A short helix and an exposed strand pose different chemical problems for a binder. On the helix, charged and amide side chains lie beside small nonpolar patches, so a partner has to cover the hydrocarbon without stranding the polar groups. The strand offers backbone hydrogen bonds, which depend on distance and angle. Both features occurred at the site considered here, on a ParE-like toxin domain protein of a type II toxin-antitoxin system from Actinomycetota, and the binder was a nanobody of 119 residues.

Target sequence: MEYQLKFHPAAAKDLFKLAKNSKALGQIIIDNHLPKIVGDPLNAGRRKKGDLSHIFGYNFNYQRVSYRILYQVENDTVRIIALGVHDVAYKKAKKRREQ

Starting nanobody: EVQLLESGGGLVQPGGSLRLSCAASGRTSSFSVMAWFRQAPGKERELVSEIWKGGDTNYADSVKGRFTISRDNSKNTLYLQMNSLKPEDTAVYYCNAKVLRNGRLSRYWGQGTLVTVSS

Predicted complex (target, then binder):
Amino acid sequence: MEYQLKFHPAAAKDLFKLAKNSKALGQIIIDNHLPKIVGDPLNAGRRKKGDLSHIFGYNFNYQRVSYRILYQVENDTVRIIALGVHDVAYKKAKKRREQ
Amino acid sequence: EVQLLESGGGLVQPGGSLRLSCAASGRTSSFSVMAWFRQAPGKERELVSEIWKGGDTNYADSVKGRFTISRDNSKNTLYLQMNSLKPEDTAVYYCNAKVLRNGRLSRYWGQGTLVTVSS
């Protein structure tokens, strides 16, 4: 199944801020991590449970910091809803999924 | 237009070595991952090895320790060094590349190069 990548507007801002702070981090998210997610969204991340039961979490480390990309999968759409350091991304996703 | 062209295939004896090349043209600087796949007659195409733009690599268990994938971004060329070749490695080897554009993952395939490992 071929998927289309979409961003919640606030998640697009999340990516922009990360890339402004580190061009290399922004580049590896765009070049490696987003393609892994859109290429196989049901397996690239892990489905969350509890309050985030409709959301997948994709984790990666960069320079010893743990980052997370949180997304939803609906039909052929992968919608990125939050990106950031582990705890911050989780809180953002919980708030944004209702928007 | 992106084009991928494989070369370096041929007939080799068991235990021998070959080096495959894949020359990429077009918008090659945006590739997120390049890979080698192979397909033996009557079998499904399988991933042999892949290399991500950041340098991360993966290998099929059947080729670990014998095959080495590498990439020269300045020449837009993907390589596969195949050592200790076995008859089971006989297949058409395909170059593959993926790029994320406009929210969709585009995939490109070469035409393949035949590797035959036989006495």

Every structure, and every gain, loss or lack of change in binding, was estimated by computation rather than measured. Residues are numbered sequentially along each chain, without an antibody numbering scheme.

In the starting model, the binder's CDR1 and CDR2 loops met the target's helix. Binder S32 hydrogen-bonded to the backbone of target D31 and lay against P35, binder W52 rested on target N32 and K36, and binder K53 formed a salt bridge with target D31. In CDR3, L100 covered target L34, P35 and V38, while N102, G103 and R104 engaged the target's strand at Q4 and L5. Each trial was made on the best design so far, called the template, and compared with it.

## Trial 1: L100→A + N102→Y

The substitutions L100→A + N102→Y sharply lowered the predicted affinity. Binder L100 had filled the nonpolar patch of target L34, P35 and V38, and the backbone of N102 had hydrogen-bonded to target Q4. The variant could not be placed on the target with confidence. Alanine was probably too short to cover the patch, although the bulky tyrosine might also have disturbed the loop. The starting design remained the template.

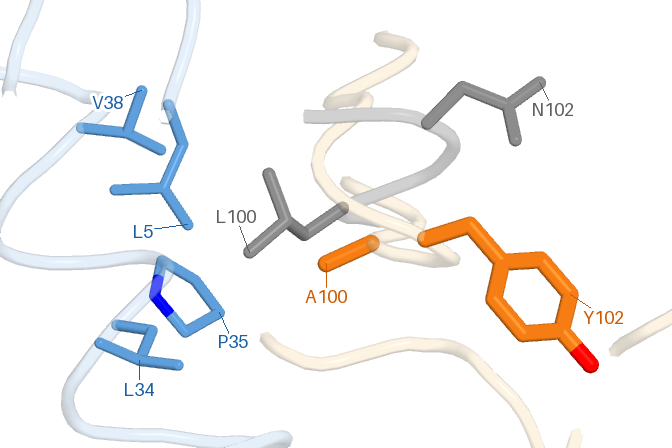
L100→A + N102→Y laid onto the earlier pose near target L5, L34, P35 and V38, with old side chains in gray, new ones in orange and target residues in blue. Each close-up shows one of several predicted models, with close polar atoms joined by dashes; a bond that most other predictions lack is treated as absent in the text.

## Trial 2: R104→L + L105→I

Much weaker binding was computed for R104→L + L105→I. Binder R104 had packed against and hydrogen-bonded to target Q4, whereas L105 had only grazed target E2, P35, V38 and G39. No reliable pose emerged for the variant. A leucine side chain cannot donate a hydrogen bond, and isoleucine branches close to the backbone, so either change could have unsettled CDR3. Neither was kept.

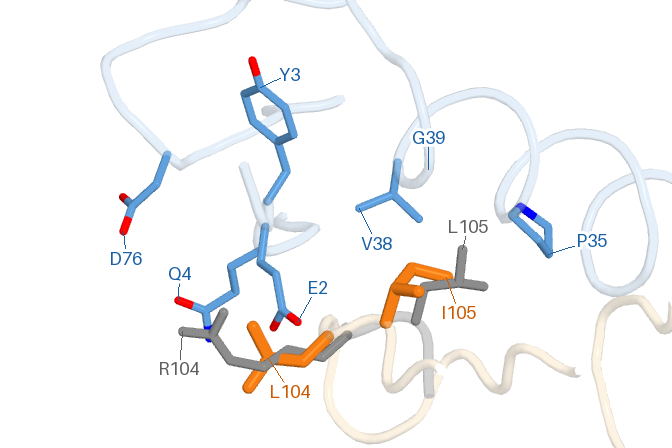
R104→L + L105→I, with target E2, Q4, P35 and V38 among the residues drawn.

## Trial 3: L100→R

For L100→R, predicted binding to the target was far lower. The binder's leucine had met target L34, P35 and V38, and with arginine in its place the model found no convincing complex. None of those target side chains can compensate a buried charge. This single substitution suggested that position 100 needed a nonpolar residue, and the leucine stayed.

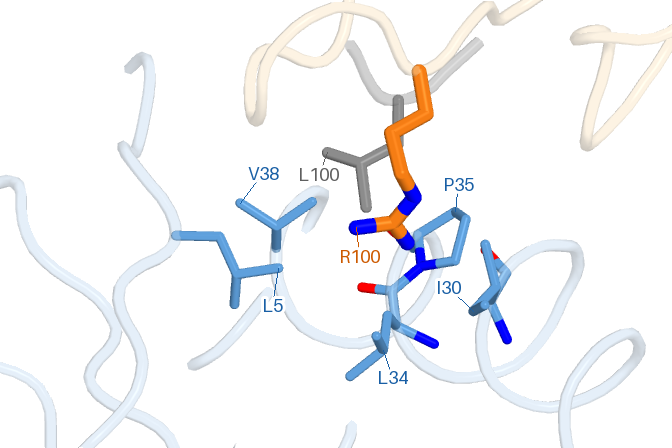
L100→R laid onto the earlier pose, near target L34, P35 and V38.

## Trial 4: L105→M + R107→I

The L105→M + R107→I variant showed essentially unchanged binding in the calculation. Like the leucine before it, binder M105 brushed target E2, P35 and V38, though it now reached Y3 instead of G39. Binder R107 had made only a glancing contact with target G39, and isoleucine made no lasting one. Such marginal contacts apparently contributed little, and the template was left as it was.

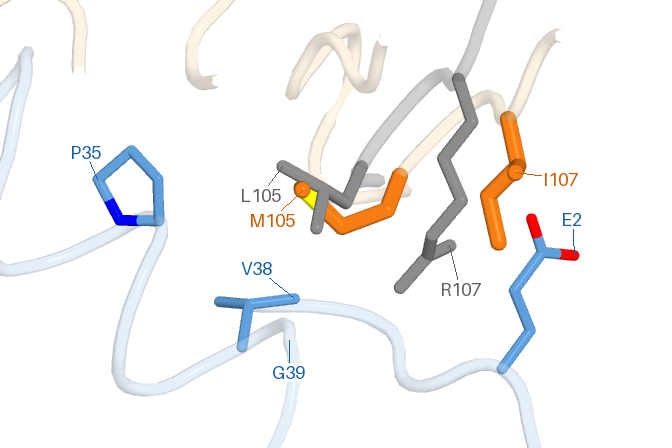
L105→M + R107→I beside target E2, P35, V38 and G39.

## Trial 5: G103→I + R104→Y

When placed in the template, G103→I + R104→Y shifted the predicted binding very unfavorably. Binder G103 had formed a backbone-to-backbone hydrogen bond with target L5, next to the contact of R104 with target Q4. The variant had no dependable pose. Glycine can adopt backbone angles that isoleucine cannot, and tyrosine lacks the flexible reach of arginine, so both changes plausibly interfered with the approach to the strand. The pair was discarded.

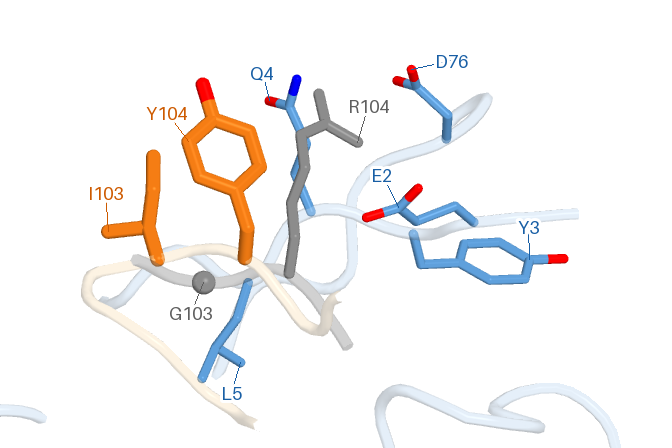
G103→I + R104→Y, with target Y3, Q4 and L5 among the residues drawn.

## Trial 6: S32→D + L105→F

Introducing S32→D + L105→F greatly reduced the modelled affinity. Binder S32 had bonded to the backbone of target D31 and packed against P35, while L105 had sat at the rim of the site. The variant's position on the target was left uncertain. Aspartate would have brought a negative charge close to the acidic target D31, and a rigid phenyl ring might have fitted poorly beside target V38. The two effects could not be separated, and neither substitution was retained.

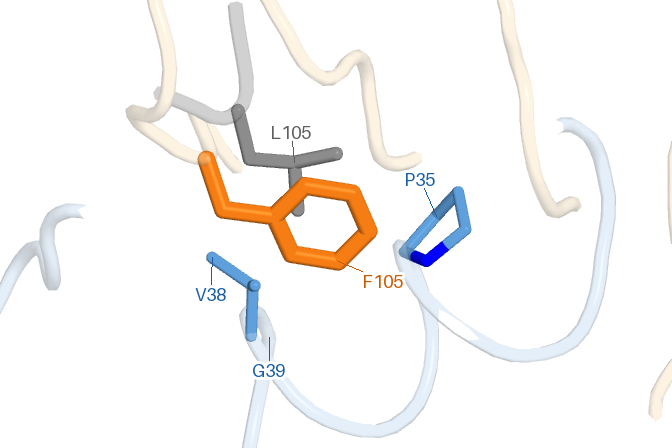
The L105→F substitution near target P35, V38 and G39.

## Trial 7: F31→L

Tighter binding was computed for F31→L. Neither phenylalanine nor leucine at this CDR1 position of the binder made a persistent contact with the target, and the differences appeared elsewhere. In CDR2, G54 gained a backbone-to-backbone hydrogen bond with target D31, the backbone of G55 bonded to target N32, and D56 packed against that same asparagine. Meanwhile, binder L100 lost its packing on target L34 and P35.

The smaller side chain may have let the loops settle with CDR2 closer to the helix, although the contacts did not reveal how. The F31→L design became the template.

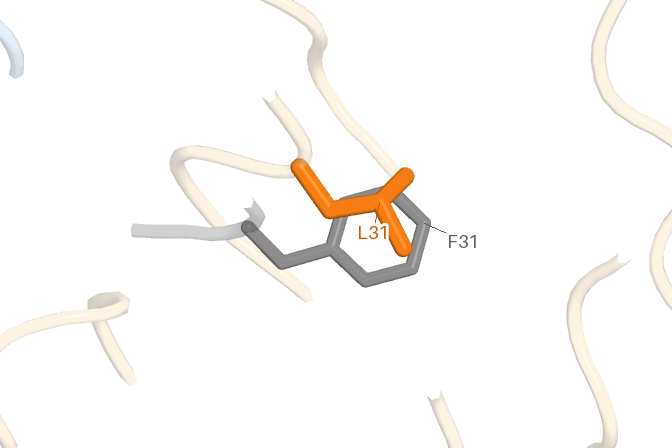
F31→L, with no target residue close enough to be drawn.

## Trial 8: D56→G

For D56→G, binding was predicted to be much lower. In the new template, binder D56 had packed against target N32 and K36, hydrogen-bonding to the first and forming a salt bridge with the second. Glycine kept only a faint contact with N32. The backbone bonds from binder G54 to target D31 and from G55 to target N32 also disappeared, and added packing of L100 on target P35 and V38 did not make up for them. The carboxylate thus seemed to hold the whole CDR2 turn against the helix, and it was kept.

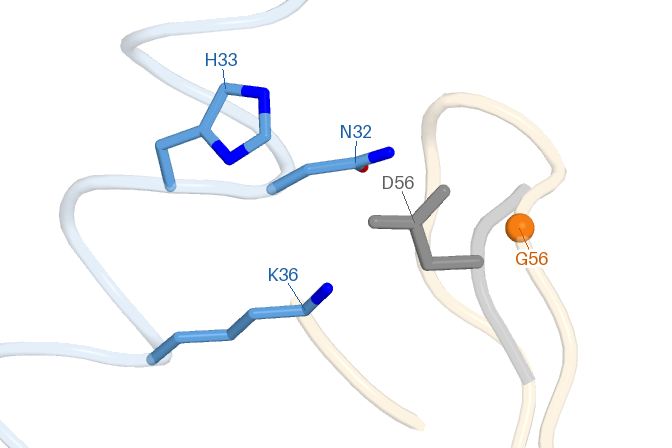
D56→G beside target N32, H33 and K36.

## Trial 9: G54→A + G55→E

The G54→A + G55→E variant showed far poorer predicted binding. Both binder glycines had hydrogen-bonded through their backbones to target N32, and G54 had also bonded to target D31. Afterwards, A54 scarcely reached N32 and E55 had no stable contact. Binder D56 lost its packing on target N32 and K36, although L100 regained target P35. The turn probably needed at least one of its glycines to bring its backbone so near the helix, and both remained in the template.

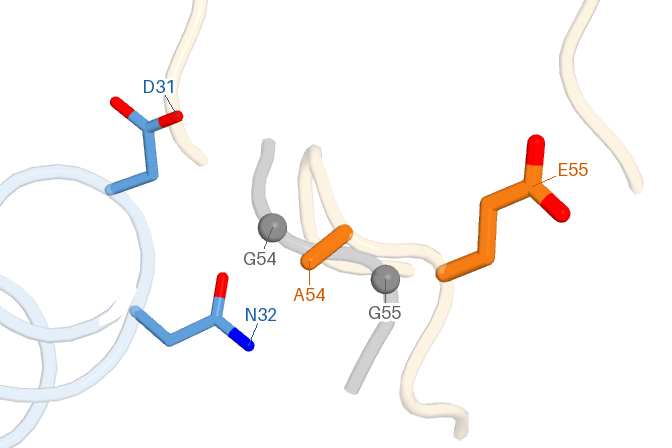
G54→A + G55→E near target D31 and N32.

## Trial 10: V33→F

Placed in the template, V33→F shifted the computed binding unfavorably. Binder V33 had lightly touched target P35, but the larger phenylalanine made no consistent contact at all. Binder W52 and L100 gained packing on that proline, while G54 lost its bond to target D31 and D56 its packing on target K36. The ring may have rearranged its neighbors at the expense of the CDR2 turn. Valine was retained.

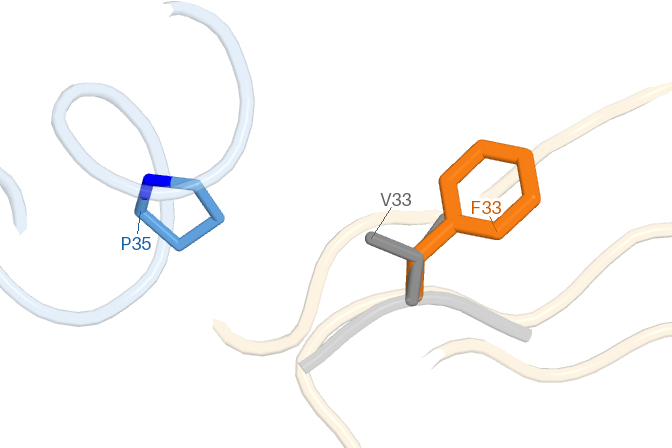
V33→F beside target P35.

## Trial 11: W52→Q + D56→A

The combination W52→Q + D56→A lowered the expected affinity severely. Binder W52 and D56 had both rested on target N32 and K36, and no trustworthy pose was obtained without them. Glutamine removed a broad aromatic surface, and alanine removed the charge that had paired with the target's lysine. Because losing D56 alone had already been costly, the result said little about tryptophan itself. The template did not change.

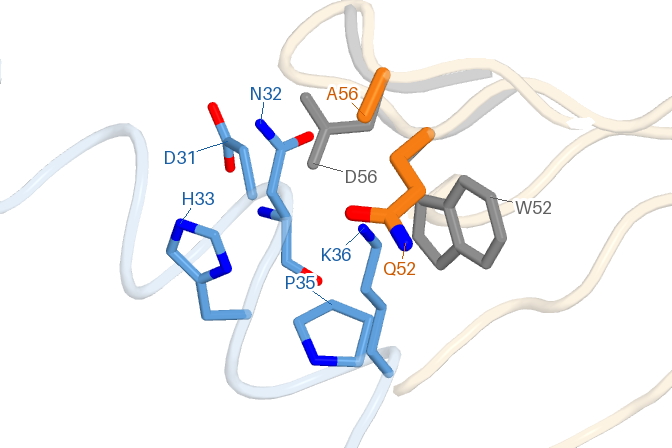
W52→Q + D56→A laid onto the earlier pose, near target N32, P35 and K36.

## Trial 12: G54→K + L105→S

Markedly weaker binding was computed for G54→K + L105→S. Binder G54 had supplied backbone bonds to target D31 and N32, and in this template L105 had packed against target V38. The model could not settle on a complex for the variant. Lysine might have strained the turn, while the small, polar serine would have covered the valine poorly. Either could account for the loss, and both were dropped.

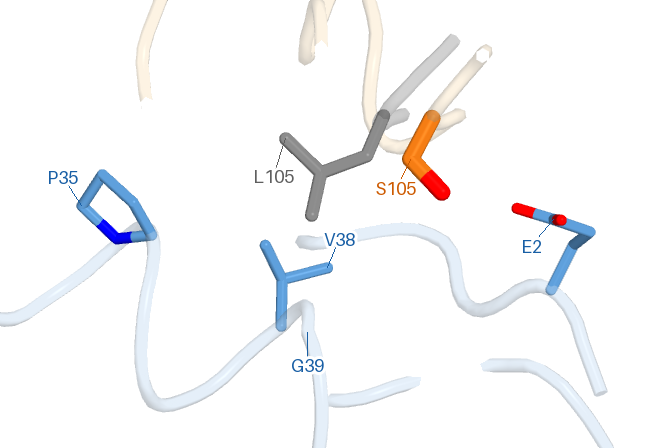
The L105→S substitution laid onto the earlier pose, near target E2, P35, V38 and G39.

## Trial 13: K98→R

For K98→R, modelled binding to the target was lower. This CDR3 position of the binder had no sustained target contact with either side chain. Nevertheless, K53 gained a salt bridge with target D31 and L100 packed on target L34 and P35, while the G54 bond to target D31, the G55 bond to target N32 and the D56 packing on N32 were lost. The interface had largely reverted to its arrangement before F31→L. How so conservative a substitution did this was unclear, and lysine was kept.

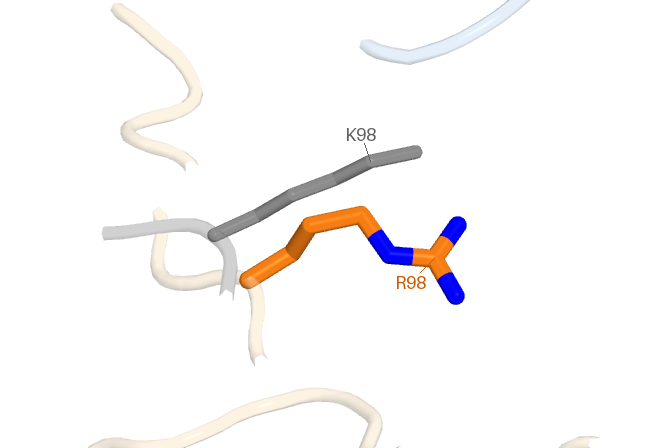
K98→R, with no target residue near enough to be shown.

## Trial 14: G103→L

The G103→L variant showed much poorer binding in the prediction. Binder L103 preserved the backbone hydrogen bond with target L5 and added side-chain packing against it. Binder L100 also gained target P35, and R107 bonded to the backbone of target G39. However, CDR2 again lost the G54 bond to target D31 and the G55 and D56 contacts with target N32. A local gain at the strand had apparently altered the fit at the helix, and glycine stayed in the template.

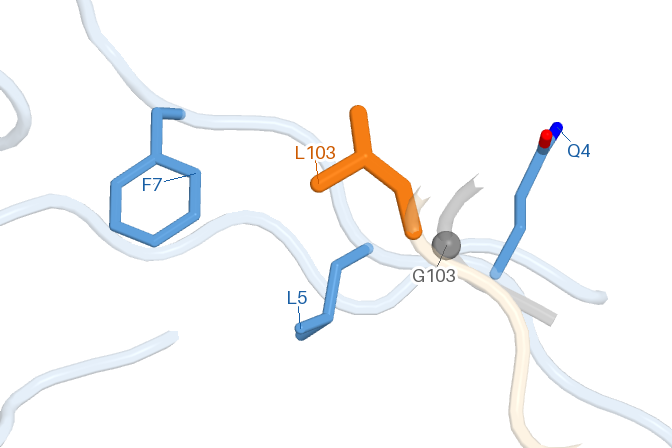
G103→L beside target Q4, L5 and F7.

## Trial 15: G103→S

When made in the template, G103→S moved the predicted binding strongly in the unfavorable direction. Binder G103 had bonded to the backbone of target L5, whereas the serine variant gave no credible pose. Since a small polar residue and a large nonpolar one had each been costly alone, the position probably depended on the conformational freedom of glycine. The substitution was not carried forward.

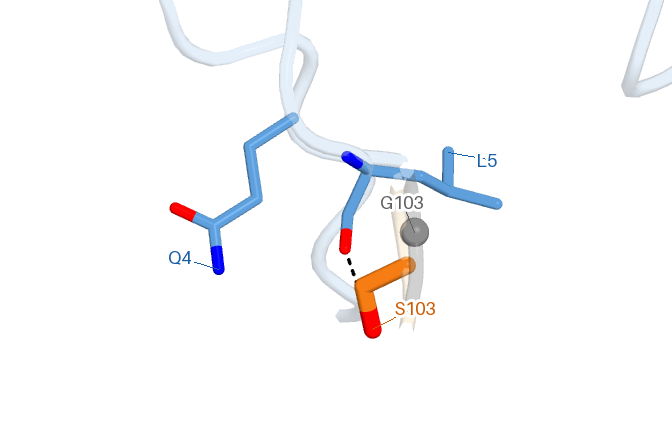
G103→S next to target Q4 and L5.

## Trial 16: W52→F + L105→M

The substitutions W52→F + L105→M raised the predicted affinity. Binder F52 kept the tryptophan's packing on target N32 and K36 and added P35. Binder M105 exchanged the leucine's packing on target V38 for light contacts with E2, Y3, P35, V38 and G39, and L100 gained packing on V38.

The smaller ring may have sat more snugly on the proline, while the flexible methionine may have left room for L100. L105→M had been part of a neutral pair on the earlier template, but neither substitution was tested alone, so the credit could not be divided. Both entered the template.

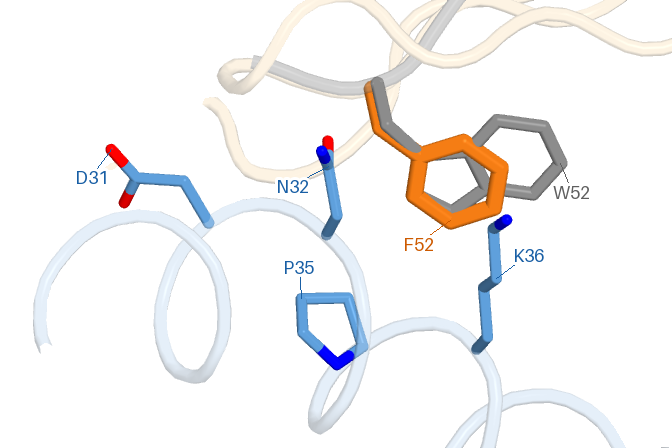
W52→F against target D31, N32, P35 and K36.

## Trial 17: G54→Q + D56→Q

Far weaker binding was computed for G54→Q + D56→Q. Binder G54 had bonded through its backbone to target D31 and N32, and D56 had linked target N32 and K36. The variant could not be positioned reliably. Glutamine at 56 could offer hydrogen bonds but no salt bridge, and at 54 it would have restricted the turn, in keeping with earlier losses involving these positions. The template was unchanged.

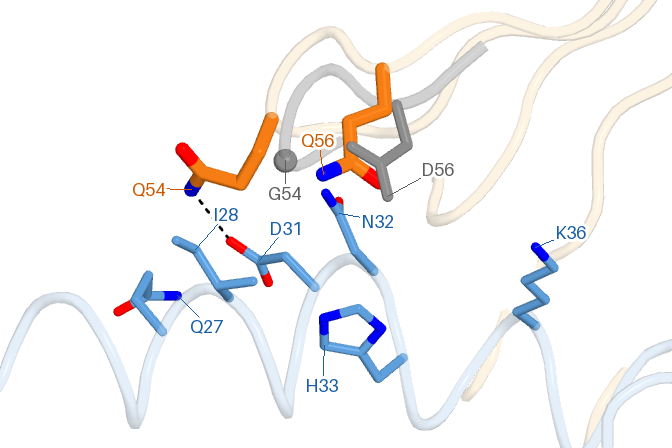
G54→Q + D56→Q, with target D31, N32, H33 and K36 among the residues drawn.

## The resulting design

The best design carried F31→L + W52→F + L105→M. It was predicted to bind far better than the starting nanobody, although its modelled interface was only moderately certain.

Final nanobody: EVQLLESGGGLVQPGGSLRLSCAASGRTSSLSVMAWFRQAPGKERELVSEIFKGGDTNYADSVKGRFTISRDNSKNTLYLQMNSLKPEDTAVYYCNAKVLRNGRMSRYWGQGTLVTVSS

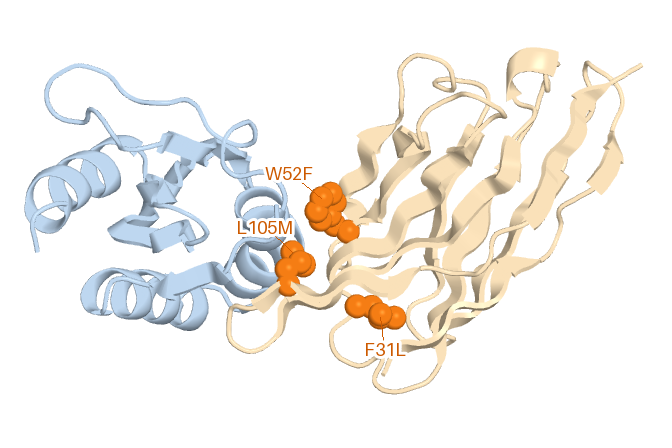
The whole final complex, with the target in pale blue, the binder in pale orange and the side chains that differ from the start as orange spheres.

The predictions favored a binder that held its CDR2 turn close to the target's helix. Glycines at binder positions 54 and 55 supplied backbone bonds to target D31 and N32, and aspartate at 56 engaged target N32 and K36. Phenylalanine at 52, accompanied by methionine at 105, covered target N32, P35 and K36, with binder S32 on target P35 and K53 on target D31. In CDR3, the models favored nonpolar leucine at 100 for target P35 and V38, and glycine at 103 for the backbone bond to target L5. Away from direct contact, they preferred leucine at 31 and lysine at 98.

The predictions argued against a positive charge at 100, an aromatic ring at 33, a side chain at 103 and removal of the carboxylate at 56. Replacing G54, G55 or R104 also looked unfavorable, though each was changed only in a pair. Extra packing elsewhere never compensated, in these models, for loosening the hold of CDR2 on target D31 and N32.